# Shaping a minibinder for a c-type cytochrome

A cysteine from the heme-attachment motif marks this site on a c-type cytochrome from Anaeromyxobacter. Around it lie small nonpolar side chains, prolines, a methionine and several lysines.

Target sequence: MKRLALALALLATAAVARADEAPALFSQKCAVCHGKDGKGTPAGQKMGAKDLTALKLSHEDLVKDISNGQGKMPAFKGKLTDAQIESLAKYVKGGLK

Starting binder, 75 residues: WRREYREFRRRLERIKGLSGEEKKRAFDRLLEDMGWFLIRSAMADLPGEEAEELLRLMEEMSREELEVERAIAHQ

Predicted structure:
């Protein structure tokens, strides 16, 4: 019982911690092109970055774009975990908050 | 990327001294070159401190973009 309860607690903690990292991850990986406000930096806009606050993409489409890349935006599959990509998509869909 | 970062900062400083269409052309060229650099940097796992330096540079470039627009508007 003790070993089983400990294993369950560790798995749950790890999953929650990774899901809560989206703002920092966005700042580190995305904001140089998209801006912290999602409107696009000048250099990012030159590369085709769109205003994320005006996007009308579904959560699923955001996950696909982050995972596979879009135009000049690089693919993050394999670089970020699936949970990190989901968190980023949720963060963007929620208005960067 | 440190050498490239410093080169971009030097180019930006030179652009601040330009005017009119020459300033616009130089600024547009810098934007394109930096855009490719940012794409490469996103894949390079920059430390958080260096990512923040790039963001501050992007803020400076946003302010300079407004100055380019003002320089053209006074034509």
């Amino acid at each position: 019982m003790k070993r089983l309860a400990l294993a369950l607690a560790l798995l749950a903690t790890a999953a929650v911690a990774r899901a809560d990292e989206a703002p920092a991850l966005f700042s580190q990986k995305c904001a140089v092109c998209h801006g912290k406000d999602g409107k696009g930096t000048p250099a990012g806009q030159k590369m085709g970055a769109k205003d994320l606050t005006a996007l009308k993409l579904s959560h699923e489409d955001l996950v696909k774009d982050i995972s596979n890349g879009q135009g000049k935006m690089p693919a993050f599959k394999g670089k970020l975990t699936d949970a990190q990509i989901e968190s980023l998509a949720k963060y963007v869909k929620g208005g960067l908050k | 990327w440190r050498r490239e970062y410093r080169e971009f900062r030097r180019r930006l400083e030179r652009i601040k001294g330009l005017s009119g269409e020459e300033k616009k052309r130089a600024f547009d060229r810098l934007l394109e070159d930096m855009g490719w650099f940012l794409i490469r940097s996103a894949m390079a796992d920059l430390p958080g401190e260096e990512a923040e330096e790039l963001l501050r540079l992007m803020e400076e470039m946003s302010r300079e973009e407004l100055e380019v627009e003002r320089a053209i508007a006074h034509q």

All structures and binding effects here are predictions, not measurements. Each design mutates the template, meaning the best binder so far, and is compared with it.

At the start, the binder's helix 2 lies against target V32, C33, P42, A43, K46, M47, K72 and P74. In the following loop, D45 forms salt bridges with target K29 and K79. Helix 3 covers target A31, V32 and T41 through A43.

## 1. L66R

Binder L66, in helix 3, has no lasting contact with the target. The L66R variant is predicted to bind on par with the template. Arginine finds no partner either, which likely explains the indifference. Binder I39 loses contact with target P74 at no apparent cost.

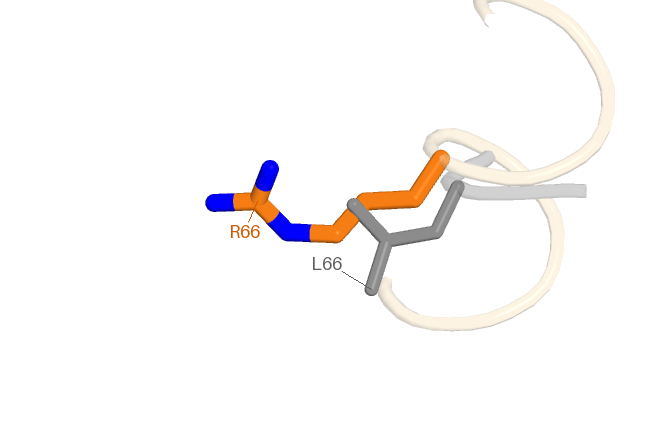
L66R has no target residue near enough to draw; close-ups show old side chains in gray, new ones in orange and target residues in blue. Dashes in these pictures mark polar contacts in a single prediction; only those that persist from model to model count as bonds in the text.

## 2. L55F+E65Q

In helix 3, L55 rests on target A31 and V32, while E65 grazes target P42. With both mutations, predicted binding stays level. F55 keeps the leucine's partners and adds target K36, Q65 settles against P42, and binder M58 reaches V32. Position 55 seems to have room for a ring, although the two mutations could mask each other.

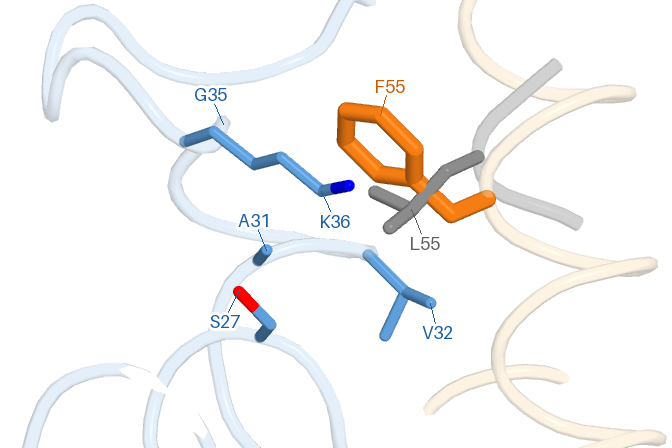
L55F with target S27, A31, V32, G35 and K36.

## 3. A44R

A44, in the binder's loop, only brushes target K79. A44R leaves predicted affinity as it is. R44 hydrogen-bonds to target K29 through the backbone, an interaction that needs no particular side chain.

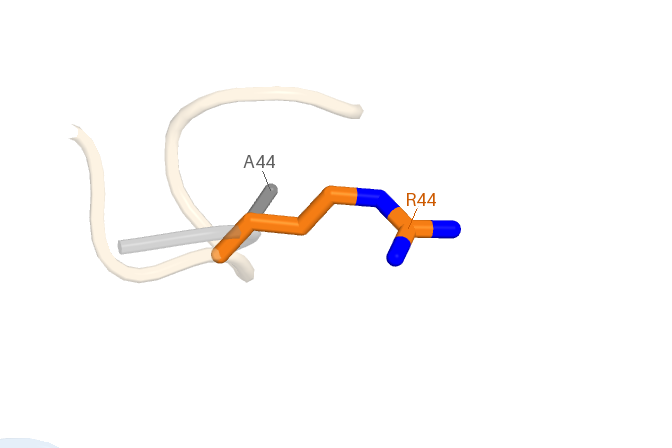
A44R, with no target residue close enough to draw.

## 4. M58Y

M58, in helix 3, lies against target T41 and A43. Given M58Y, binding is expected to be diminished. Tyrosine keeps T41 but trades A43 for P42, and binder D28 gains a salt bridge to target K46. A rigid ring probably fits this spot less well than flexible methionine.

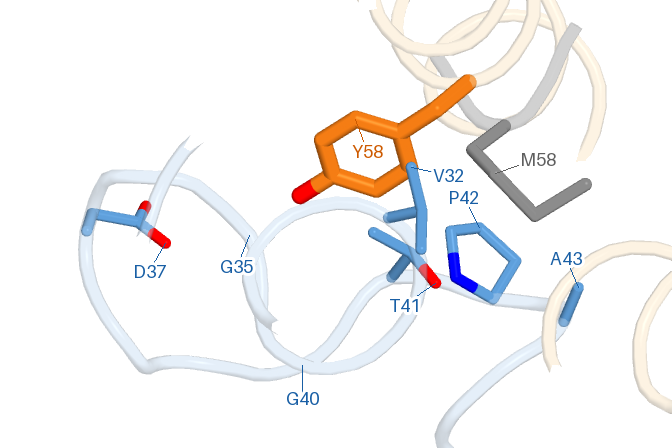
M58Y with target V32, G35, D37, G40, T41, P42 and A43.

## 5. E65K

Binder E65 sits at the fringe of target P42. The E65K variant is expected to bind about as well as the template. Lysine hydrogen-bonds to target Q45, while binder I39 loses P74. An exposed hydrogen bond competes with water, so it may be worth little.

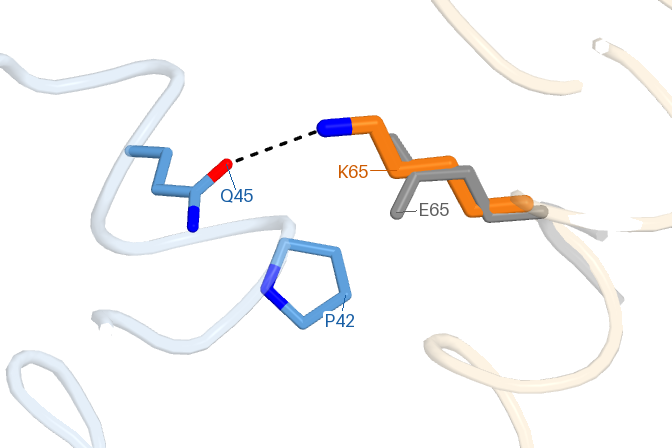
E65K with target P42 and Q45.

## 6. S62A

S62, in helix 3, touches target P42. Given S62A, predicted binding holds steady. Alanine keeps the contact, suggesting that the serine hydroxyl is dispensable.

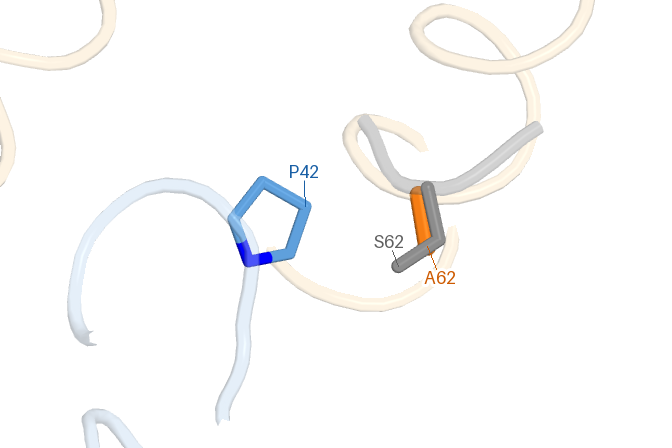
S62A with target P42.

## 7. A44E

Binder A44, with its faint contact to target K79, now becomes glutamate. A44E leaves computed affinity unchanged. E44 forms no stable contact despite the nearby lysines. Since either charge is tolerated, this side chain probably faces solvent.

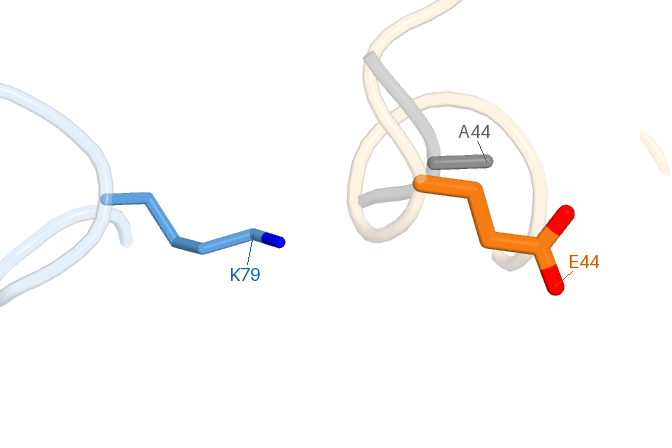
A44E with target K79.

## 8. G35W

G35, in helix 2, skims target A43 and M47. Given G35W, binding is expected to be unaltered. W35 lies against target M47 and K72, but binder W36 loses both and I39 loses K72. Binder A42 gains a backbone hydrogen bond to target K29, and M43 reaches target F76. The new tryptophan seems mostly to take over its neighbour's job.

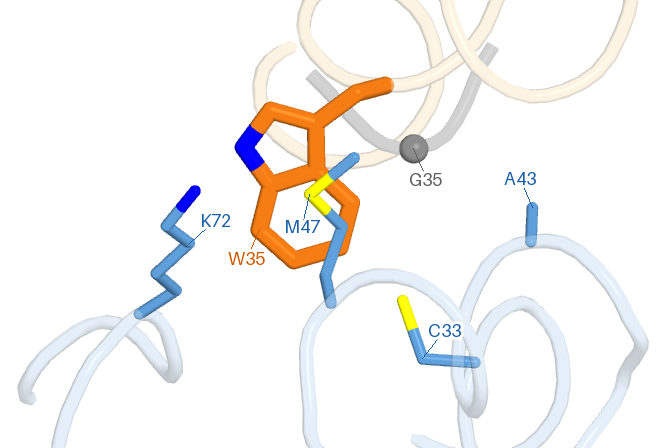
G35W with target C33, A43, M47 and K72.

## 9. E52R

E52, in helix 3, makes no steady contact with the target. The E52R variant is predicted to bind more strongly than the template. R52 has no steady contact either, and the only gain is between binder M58 and target V32. The contacts do not clearly explain the result. E52R is carried into the new template.

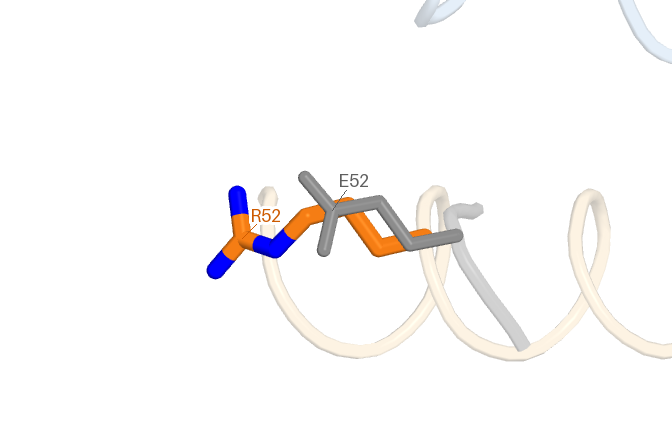
E52R, with no target residue within drawing range.

## 10. M43Q

In this template, M43 at the end of helix 2 touches target P74, F76 and K79, and has a backbone hydrogen bond to K79. With M43Q, predicted binding stays level. Glutamine keeps P74 and the hydrogen bond, which may be enough. Binder L38 gains target A43, while I39 loses P74 and A44 loses its backbone bond to K29.

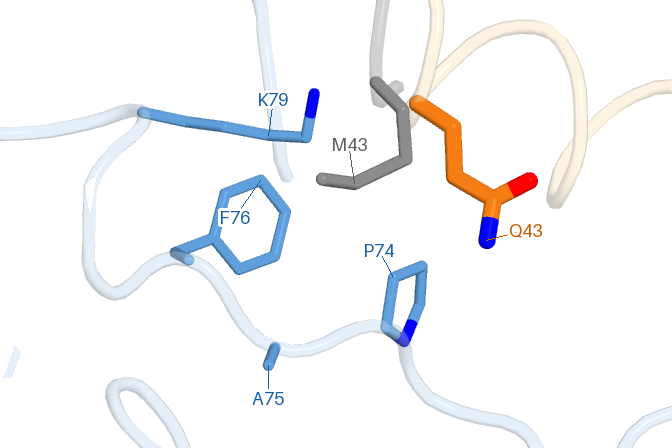
M43Q with target P74, A75, F76 and K79.

## 11. L55A

Binder L55 currently rests on target A31 and K36. L55A weakens predicted affinity. Alanine makes no lasting contact, and binder I39 loses target M47, although the salt bridge from D28 to target K46 appears. Position 55 probably needs enough nonpolar bulk to reach the target, as leucine and phenylalanine have.

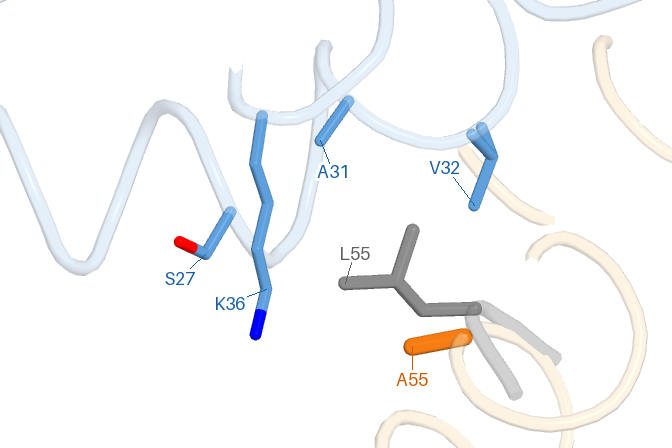
L55A with target S27, A31, V32 and K36.

## 12. I39K

I39, in helix 2, nestles among target M47, K72 and P74. Given I39K, binding is expected to be greatly diminished. No reliable bound arrangement emerges, so new contacts cannot be described. A plausible cause is the cost of burying a positive charge in a nonpolar patch beside a target lysine.

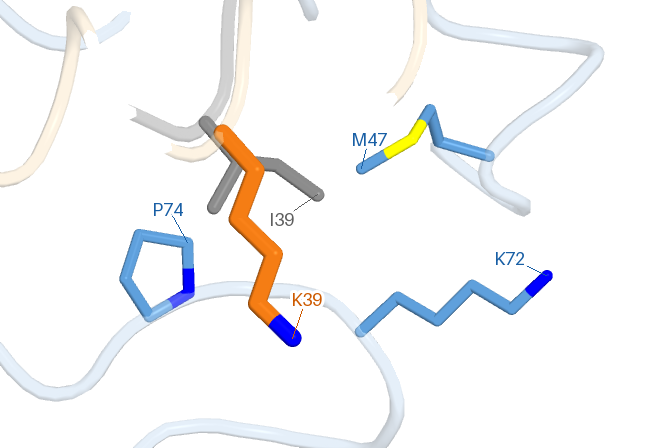
I39K with target M47, K72 and P74.

## 13. G48P+E69Q

G48 and E69 lie toward opposite ends of helix 3, and neither holds a contact with the target. The G48P+E69Q variant is predicted to bind more strongly than the template. P48 just grazes target Q28, and Q69 has no steady partner. Proline may stiffen the start of the helix, but the contacts explain little and neither mutation can be credited alone. Both join E52R in the template.

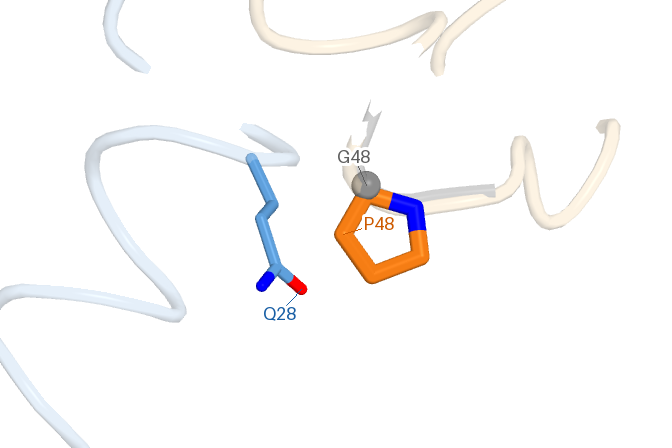
G48P with target Q28.

## 14. L54A+M61I

In helix 3, L54 leans on target V32 and M61 brushes target P42. With both mutations, predicted binding drops sharply. A54 hardly reaches V32, while I61 sits against P42. Binder L31 loses target A43, A42 loses its backbone bond to K29, and D28 pairs with K46. Lost nonpolar bulk at 54, or a β-branched residue in the helix at 61, could be responsible.

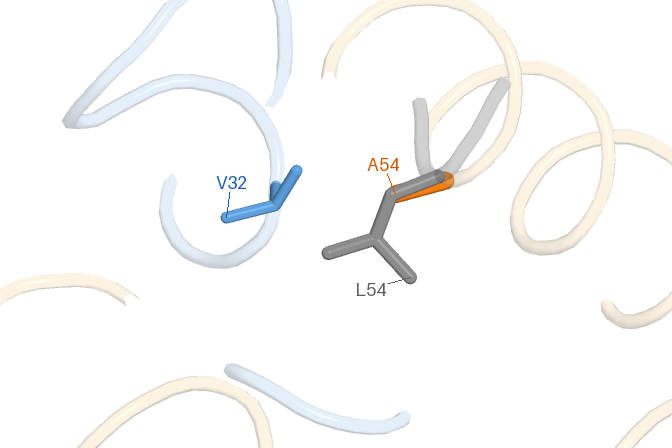
L54A with target V32.

## 15. L55V+S62H

Here binder L55 covers target A31, V32 and K36, and S62 touches target P42. L55V+S62H greatly weakens predicted affinity. Valine retains only K36, histidine stays on P42, and binder L38 gains target A43. The loss fits the idea that position 55 needs reach, as L55A suggests. Histidine may also crowd a spot where serine and alanine fit, and the two effects cannot be separated.

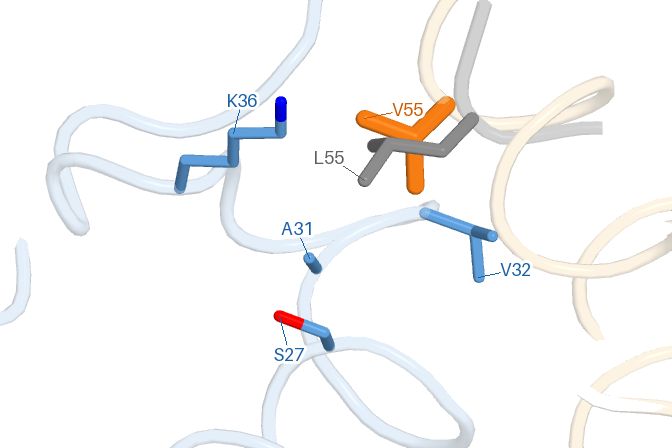
L55V with target S27, A31, V32 and K36.

## 16. E65L

In the current template, binder E65 lies against target P42. Given E65L, binding is expected to be greatly improved. Leucine keeps that contact, and a nonpolar side chain likely suits the proline ring better than a carboxylate does. Removing the negative charge seems insufficient, since lysine and glutamine (the latter alongside L55F) bring no gain on the earlier template.

Other contacts shift too. Binder D28 pairs with target K46, L55 reaches S27 and E59 meets K36, while L31 loses A43 and both L54 and M58 lose V32. The D28 salt bridge also appears in designs predicted to be weaker, so it is unlikely to explain the gain alone. E65L is kept.

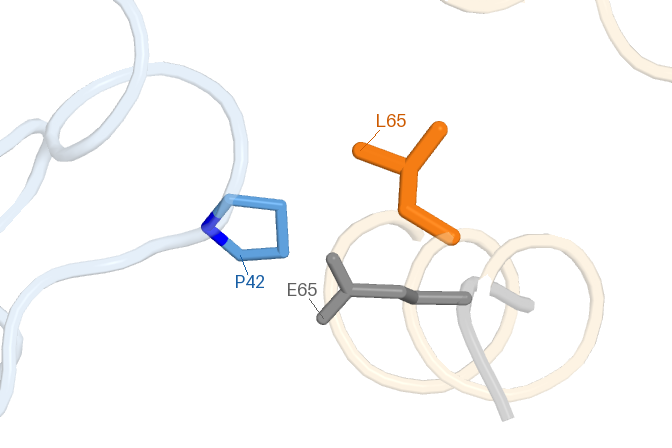
E65L with target P42.

## What this target wants

The best design is G48P+E52R+E65L+E69Q. It has a confidently modelled interface and is predicted to bind far better than the starting binder.

Final sequence: WRREYREFRRRLERIKGLSGEEKKRAFDRLLEDMGWFLIRSAMADLPPEEARELLRLMEEMSRELLEVQRAIAHQ

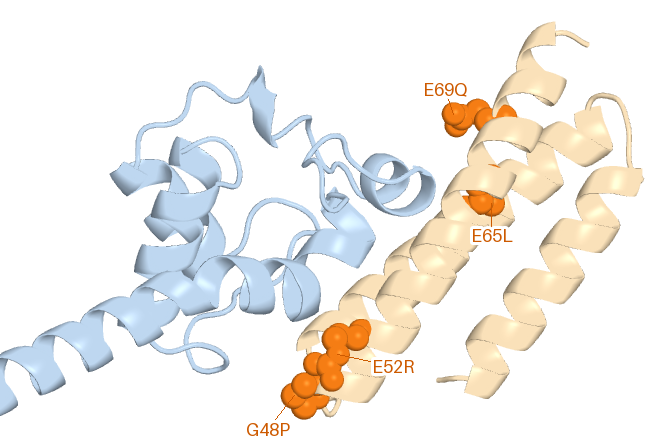
The final complex, with the target in pale blue, the binder in pale orange and side chains that differ from the start as orange spheres.

The predictions favor nonpolar cover for three target patches. The patch of M47, K72 and P74 takes binder I39, supported by W36. A31 and V32 take a leucine-sized or larger residue at binder position 55, with L38 covering V32 and C33. P42 takes leucine at 65, alongside L31, L66 and a small residue at 62.

Around these patches, binder D28, D45 and E59 pair with target K46, K79 and K36, and the backbone at positions 42 to 44 hydrogen-bonds to K29 and K79. These polar contacts are not tested individually. Positions 43, 44 and 66 tolerate the polar replacements tried. R52 and the pair of P48 and Q69 are favored despite making little or no contact.

The predictions disfavor lysine at 39, a short side chain at 55 and tyrosine at 58, as well as the combinations L54A+M61I and L55V+S62H.